A phenylalanine on a loop of arginyl-tRNA synthetase from Enterobacteriaceae marked the site where two helices of an 80-residue minibinder met this target. All structures and binding outcomes described here were computed, not measured.

Target sequence: MNIQALLSEKVSQAMIAAGAPADCEPQVRQSAKVQFGDYQANGMMAVAKKLGMAPRQLAEQVLTHLDLNGIASKVEIAGPGFINIFSRPGISGAARSAGAGFRSSGRHPTD

Starting binder: SLRRLILASARQAVAATKLYLEHYEEERDDLRYFLLRIRSSRESAKEMMRRIGGREPTDDLERVDRELERYEEEVRRRLQ

A model of the two together, with the target as the first chain:
């Protein structure tokens, strides 16, 4: 199972439930820096204006429809309307390794 | 690959900043978030270019860093 593909499907479904078009793009990407989650969804920015909403408002609505139980340990809205997704321990080995390997001076990237 | 991840992340930061500045009402905390996001992407691109060390062309990383620099300057001006 590809975790990014699973998250993308969950986010797009939540976006559609919140009013986004059926062909909306959730724009879920693995984060280069863990401070932005293990993954970040950025798709609300592109569609919020069409829905008459601020991106943060759309992200809040999306979050009410987003069920990541068993997949994410934390989900949060960041900035103007990004959704940061933190994987459960064991779901993303990169996130666990990065957490152990680069905490020295300000939570640097997963490389 | 890590290079592809860095490029995708940087392009996403540019696109999101651009959309925000063009379409939405600005708030200082949002601008500070974009500045953080842009600077983080620039750091990663520069680290990748150093790791490559001339062994491969880096035109893609250089171009995205110039775009990030442009938006970093624009966001910084709006915060001042």
């Amino acid at each position: 199972m590809n975790i990014q593909a699973l998250l993308s499907e969950k986010v797009s479904q939540a976006m559609i439930a919140a009013g986004a078009p059926a062909d909306c793009e959730p724009q879920v990407r693995q984060s280069a820096k863990v401070q932005f989650g293990d993954y970040q969804a950025n798709g609300m920015m592109a569609v919020a204006k069409k829905l008459g909403m601020a991106p943060r408002q759309l992200a809040e609505q999306v979050l009410t429809h987003l069920d990541l139980n068993g997949i994410a340990s934390k989900v949060e809205i960041a900035g103007p309307g990004f959704i940061n997704i933190f994987s459960r321990p064991g779901i993303s080995g990169a996130a666990r390794s990065a957490g152990a390997g680069f905490r020295s001076s300000g939570r640097h990237p997963t490389d | 690959s890590l290079r592809r991840l860095i490029l995708a992340s940087a392009r996403q930061a540019v696109a999101a900043t651009k959309l925000y500045l063009e379409h939405y009402e600005e708030e200082r905390d949002d601008l500070r978030y974009f500045l953080l996001r842009i600077r983080s992407s620039r750091e990663s691109a520069k680290e990748m270019m150093r790791r490559i060390g001339g062994r491969e062309p880096t035109d893609d990383l250089e171009r995205v860093d110039r775009e990030l620099e442009r938006y970093e300057e624009e966001v910084r001006r709006r915060l001042q």

That residue, target Phe36, lay against the binder's second helix, while target Phe82 met both helices. Below, swapped residues are the binder's and their contact partners are the target's.

## Variant 1: p.Tyr24Val/p.Tyr33Met

Loop residue Tyr24 touched Pro55 and hydrogen-bonded to the Met45 and Lys49 backbones. In helix 2, Tyr33 lay against Phe36, Ala78, Gly79, Pro80 and Phe82 and hydrogen-bonded to Gln40. With both replaced, computed binding went down sharply. No reliable pose emerged, and neither swap could be blamed alone.

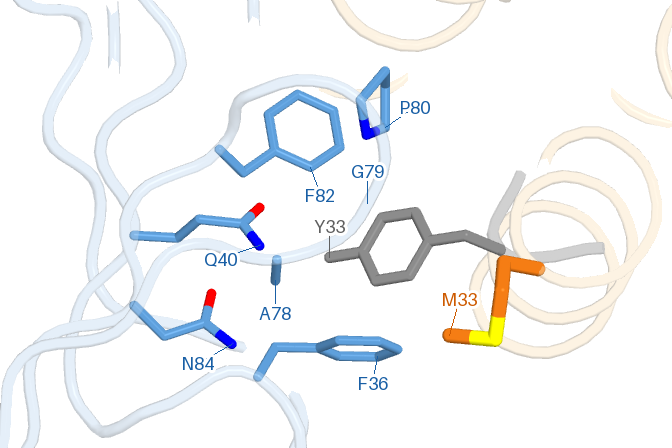
The p.Tyr33Met swap overlaid on the earlier pose near Phe36, Gln40 and Phe82, with the old side chain gray, the new orange and target residues blue. Here and below, any dashes link polar atoms that lie close in one sampled model; the text counts only contacts that most of the models share.

## Variant 2: p.Ser40Thr

Ser40, in helix 2, rested on Phe36. Threonine left computed binding about level. It added contact with Lys33 and a hydrogen bond to Gln35, perhaps offset by the loss of binder Glu43's salt bridge to Lys33.

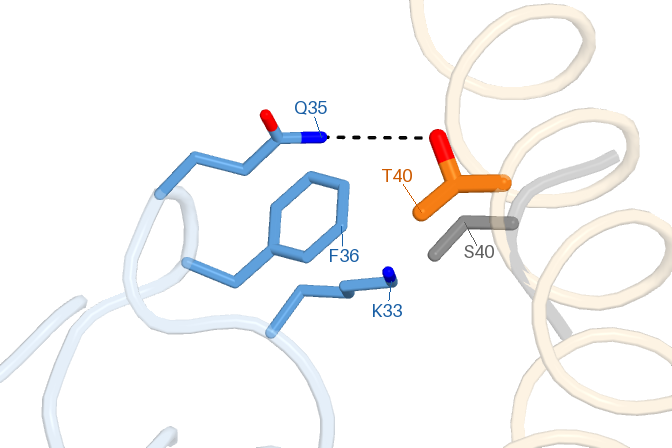
The p.Ser40Thr swap beside target Lys33, Gln35 and Phe36.

## Variant 3: p.Tyr20Leu

Tyr20, in helix 1, leaned on Pro80. Computed binding went down steeply with leucine, and the binder could not be placed confidently. Aromatic rings stack well against proline, which a branched side chain may have failed to mimic.

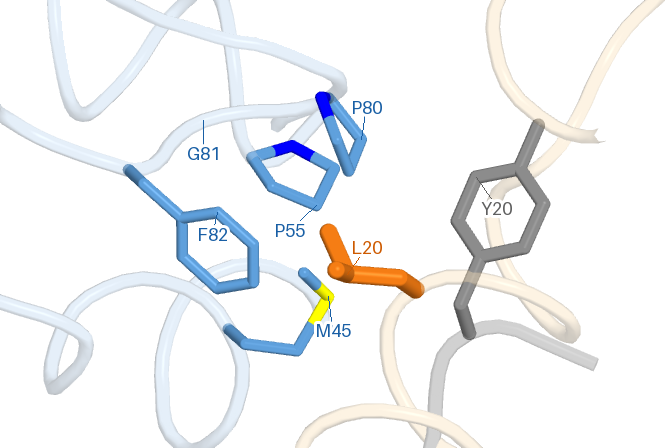
The p.Tyr20Leu swap overlaid on the earlier pose near target Met45 and Pro80.

## Variant 4: p.Ser9Asp

Ser9, in helix 1, only grazed Ala32. With aspartate, computed binding went up, and this variant became the current lead. Asp9 sat more fully against Ala32, which apparently outweighed losing the bridge from binder Glu43 to Lys33.

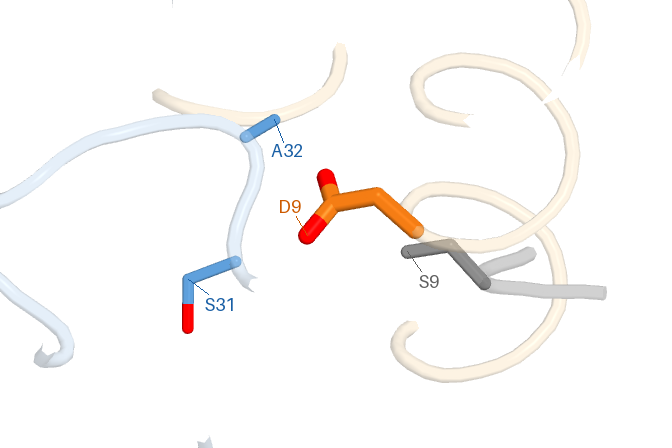
The p.Ser9Asp swap beside target Ser31 and Ala32.

## Variant 5: p.Ser44Met

Ser44, in helix 2, brushed Ala32, Lys33 and Phe102. Methionine sent computed binding down. It nestled against Ala32 and Lys33, and binder Glu43 regained its salt bridge, so the contacts did not explain the decline.

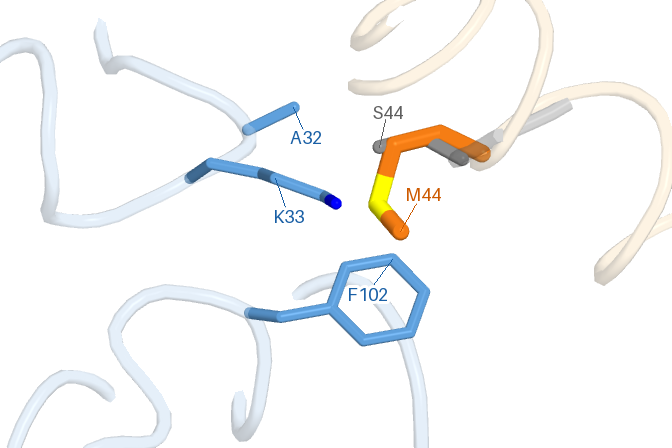
The p.Ser44Met swap near target Ala32, Lys33 and Phe102.

## Variant 6: p.Ala16Ser/p.His23Glu

Ala16, in helix 1, contacted Phe82, while loop residue His23 scarcely reached Lys49. Computed binding went up, and both swaps joined Asp9 in the current lead. Ser16 stayed on Phe82, and Glu23 formed a salt bridge and a backbone hydrogen bond with Lys49, although binder Phe34 left Met45. Charge pairing may have helped, but neither swap was tested alone.

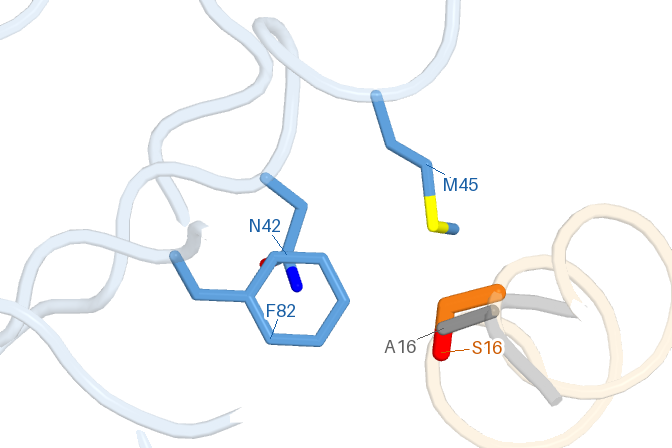
The p.Ala16Ser swap among target Asn42, Met45 and Phe82.

## Variant 7: p.Tyr24Phe

Tyr24 lay against Met45, Lys49 and Pro55, hydrogen-bonding to the backbones of the first two. Removing its hydroxyl hardly moved computed binding. Phe24 lost the bonds but kept the packing, suggesting that the ring mattered more.

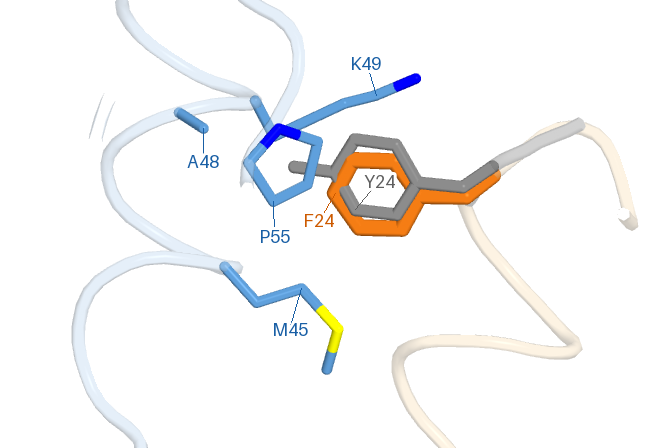
The p.Tyr24Phe swap near target Met45, Lys49 and Pro55.

## Variant 8: p.Ser40Tyr

Tyrosine replaced the small Ser40 beside Phe36. Computed binding went far down. Tyr40 reached Lys33, Gln35 and Phe36, but binder Asp9 and Gln12 lost their hydrogen bonds to the backbones of Ala32 and Gln27, respectively. Unlike threonine, the ring was probably bulky enough to shift the binder.

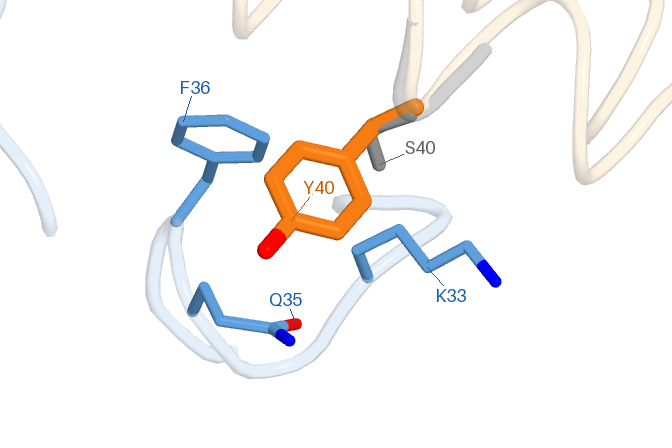
The p.Ser40Tyr swap beside target Lys33, Gln35 and Phe36.

## Variant 9: p.Glu56Tyr

Loop residue Glu56 had no lasting target contact. Computed binding held steady with tyrosine. Tyr56 met His108, and binder Arg3 and Ile52 met Thr110, but these contacts near the target sequence's end seemed to add little.

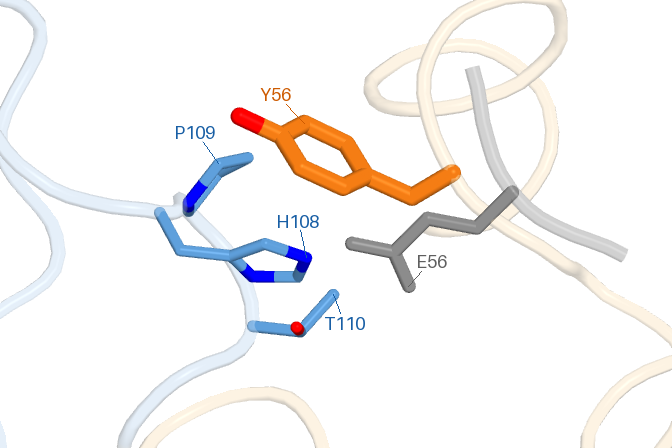
The p.Glu56Tyr swap near target His108, Pro109 and Thr110.

## Variant 10: p.Ser44Lys

Lysine replaced Ser44, which skimmed Ala32, Lys33 and Phe102. Computed binding went down. Lys44 pressed against Ala32 and Lys33. Like charges may have repelled, but methionine's similar result pointed more toward size.

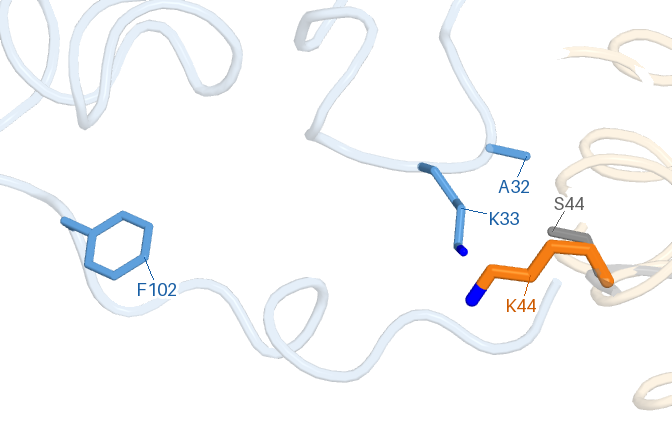
The p.Ser44Lys swap near target Ala32, Lys33 and Phe102.

## Variant 11: p.Leu19Val/p.Ser44Leu

Leu19, in helix 1, covered Met45 and Ala46, and Ser44 lightly touched Ala32, Lys33 and Phe102. Together, the swaps brought computed binding down. Val19 lost Ala46, Leu44 settled against Ala32 and Lys33, and binder Asp9 and Gln12 lost their bonds to the target backbone. Either thinner packing at position 19 or crowding at 44 could have been responsible.

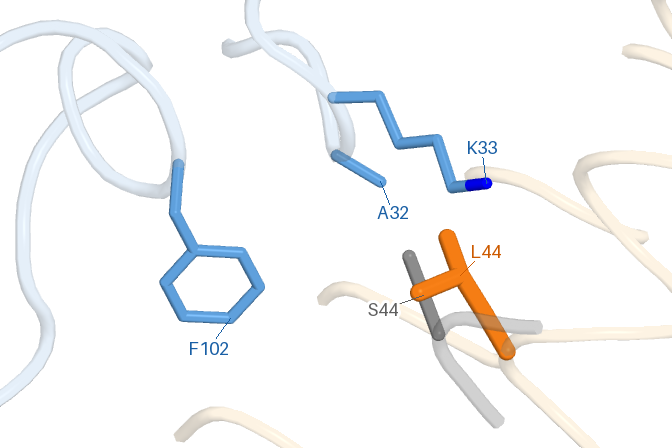
The p.Ser44Leu swap near target Ala32, Lys33 and Phe102.

## Variant 12: p.Ser16Trp

Ser16 sat against Phe82. Tryptophan drove computed binding down markedly. It contacted Asn42, Met45 and Phe82, but binder Asp9 lost its hydrogen bond to Ala32, and binder Gln12 lost those to Gln27 and Asn42. The large ring likely displaced helix 1.

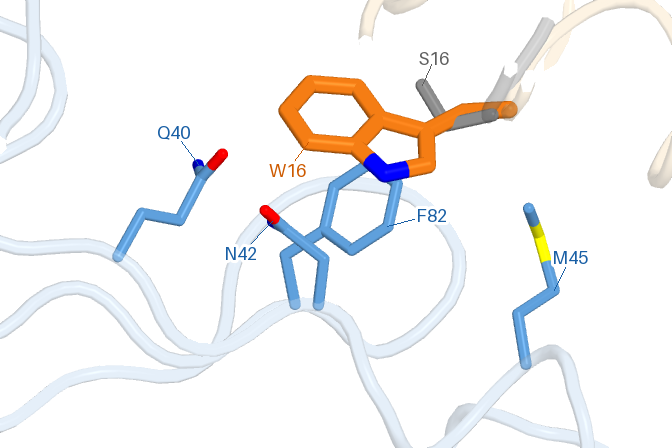
The p.Ser16Trp swap among target Asn42, Met45 and Phe82.

## Variant 13: p.Glu23Leu

Glu23 held Lys49 through a salt bridge and a backbone hydrogen bond. With leucine, computed binding was essentially unchanged. Leu23 simply lay against Lys49, and binder Glu27 lost a bridge to Arg56. Either these charge pairs contributed little, or nonpolar contact compensated.

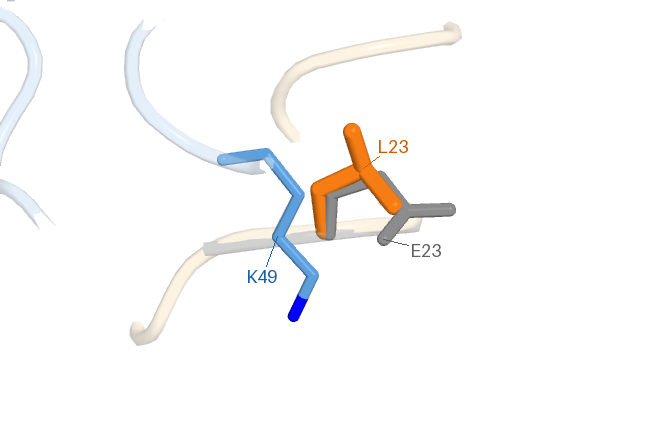
The p.Glu23Leu swap beside target Lys49.

## Variant 14: p.Leu2Met

Leu2, early in helix 1, touched Phe102. Methionine made little difference to computed binding. It found no stable partner, so the original contact appeared dispensable.

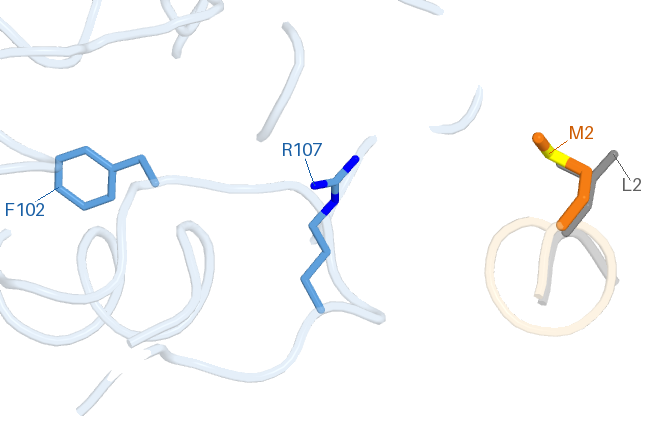
The p.Leu2Met swap near target Phe102 and Arg107.

## Variant 15: p.Tyr24Phe/p.Arg37Lys

Tyr24 engaged Met45, Lys49 and Pro55, while Arg37, in helix 2, lay on Phe36. Computed binding stayed about the same. Phe24 again kept only its packing, and Lys37 touched Phe36 and Phe82 and hydrogen-bonded to Gln40. Binder Arg4 gained a salt bridge to Asp111. These additions may have balanced the loss of the bonds from binder Asp9 and Gln12 to the target backbone.

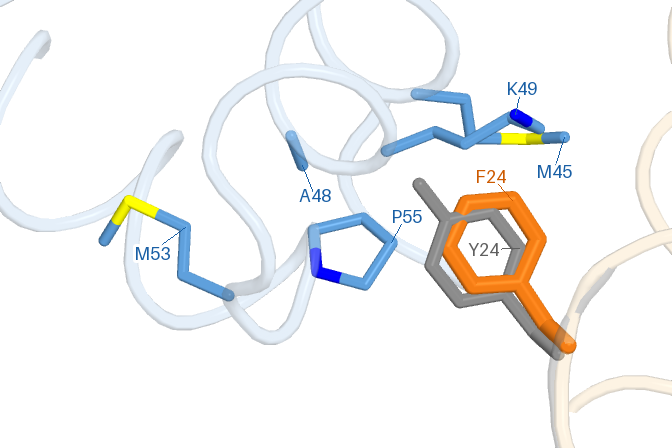
The p.Tyr24Phe swap among target Met45, Lys49, Met53 and Pro55.

## Variant 16: p.Leu5Phe

Leu5, in helix 1, rested against Gln30. No clear change in computed binding followed. Phe5 also reached Ala32 and Pro109, possibly an even trade, since binder Asp9 and Gln12 lost their bonds to the target backbone and binder Ser16 left Phe82.

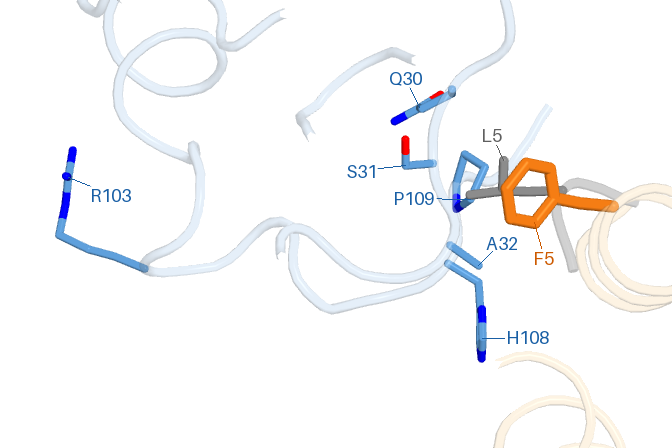
The p.Leu5Phe swap near target Gln30, Ala32 and Pro109.

## Variant 17: p.Phe34Leu

Phe34, in helix 2, contacted Pro80 and Phe82. Computed binding went up with leucine, which entered the current lead. Leu34 kept both partners, binder Ser16 and Arg37 gained hydrogen bonds to Asn42 and Gln40, respectively, and binder Leu5 reached Arg96. The smaller side chain may have let the helices seat better, although binder Tyr33 left Pro80 and binder Leu36 left Phe36.

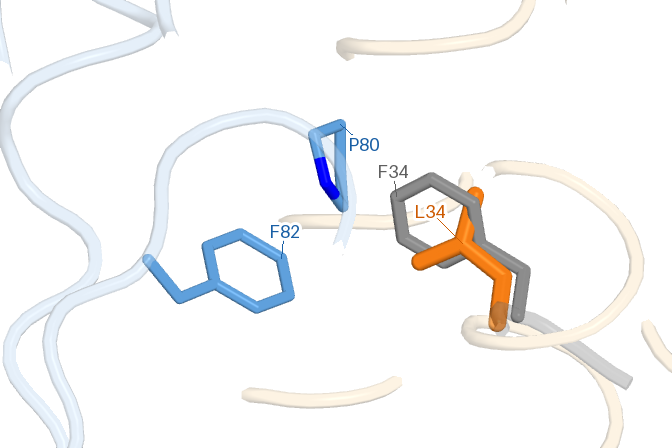
The p.Phe34Leu swap beside target Pro80 and Phe82.

## Variant 18: p.Glu23Gln/p.Arg37Thr

Glu23 paired with Lys49, and Arg37 now both covered Phe36 and bonded to Gln40. After both swaps, computed binding went down. Gln23 kept only the backbone hydrogen bond, Thr37 hardly reached Phe36, and binder Asp9 and Gln12 lost their bonds to the target backbone. Because position 23 had tolerated leucine, shortening residue 37 seemed the likelier cause, though this was not isolated.

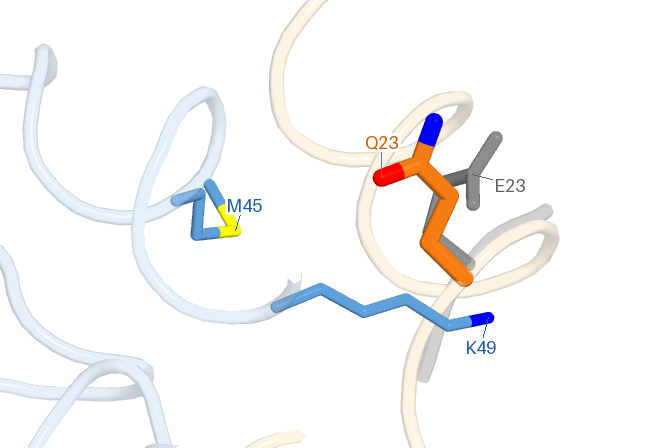
The p.Glu23Gln swap beside target Met45 and Lys49.

## The final design

The best design carried p.Ser9Asp/p.Ala16Ser/p.His23Glu/p.Phe34Leu. Its computed binding was far above that of the start, and its interface was confidently predicted.

Final binder: SLRRLILADARQAVASTKLYLEEYEEERDDLRYLLLRIRSSRESAKEMMRRIGGREPTDDLERVDRELERYEEEVRRRLQ

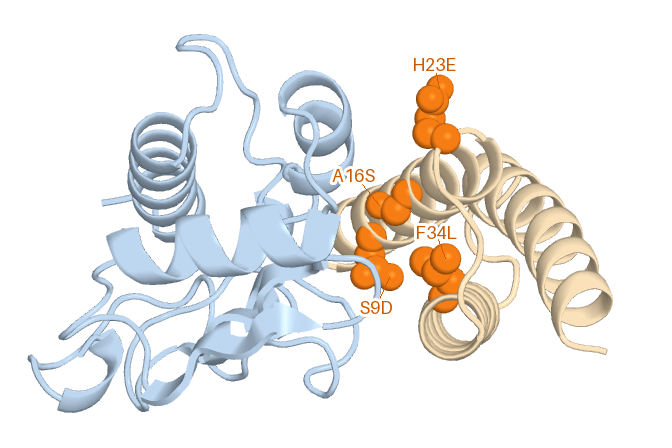
The whole final complex, with the target pale blue, the binder pale orange and side chains that differ from the start as orange spheres.

The predictions favored a largely nonpolar center: binder Tyr20 against target Met45 and Pro80, an aromatic ring at binder position 24 against Met45, Lys49 and Pro55, and leucine rather than phenylalanine at 34 against Pro80 and Phe82. Binder Leu19 on Met45 and Ala46, and binder Tyr33 across Phe36 and Phe82, also looked worth keeping, though each was changed only alongside another swap.

Around that center, the favored binder used polar side chains: Asp9 and Gln12 bonding to the target backbone, a small Ser16 bonding to Asn42, and a long basic residue at 37 reaching Phe36 and Gln40. Position 23 accepted glutamate or leucine beside Lys49, and swaps at 2, 5 and 56 brought no predicted gain. The predictions argued against leucine at 20 and against large side chains at 16, 40 and 44, where added contacts came with weaker computed binding.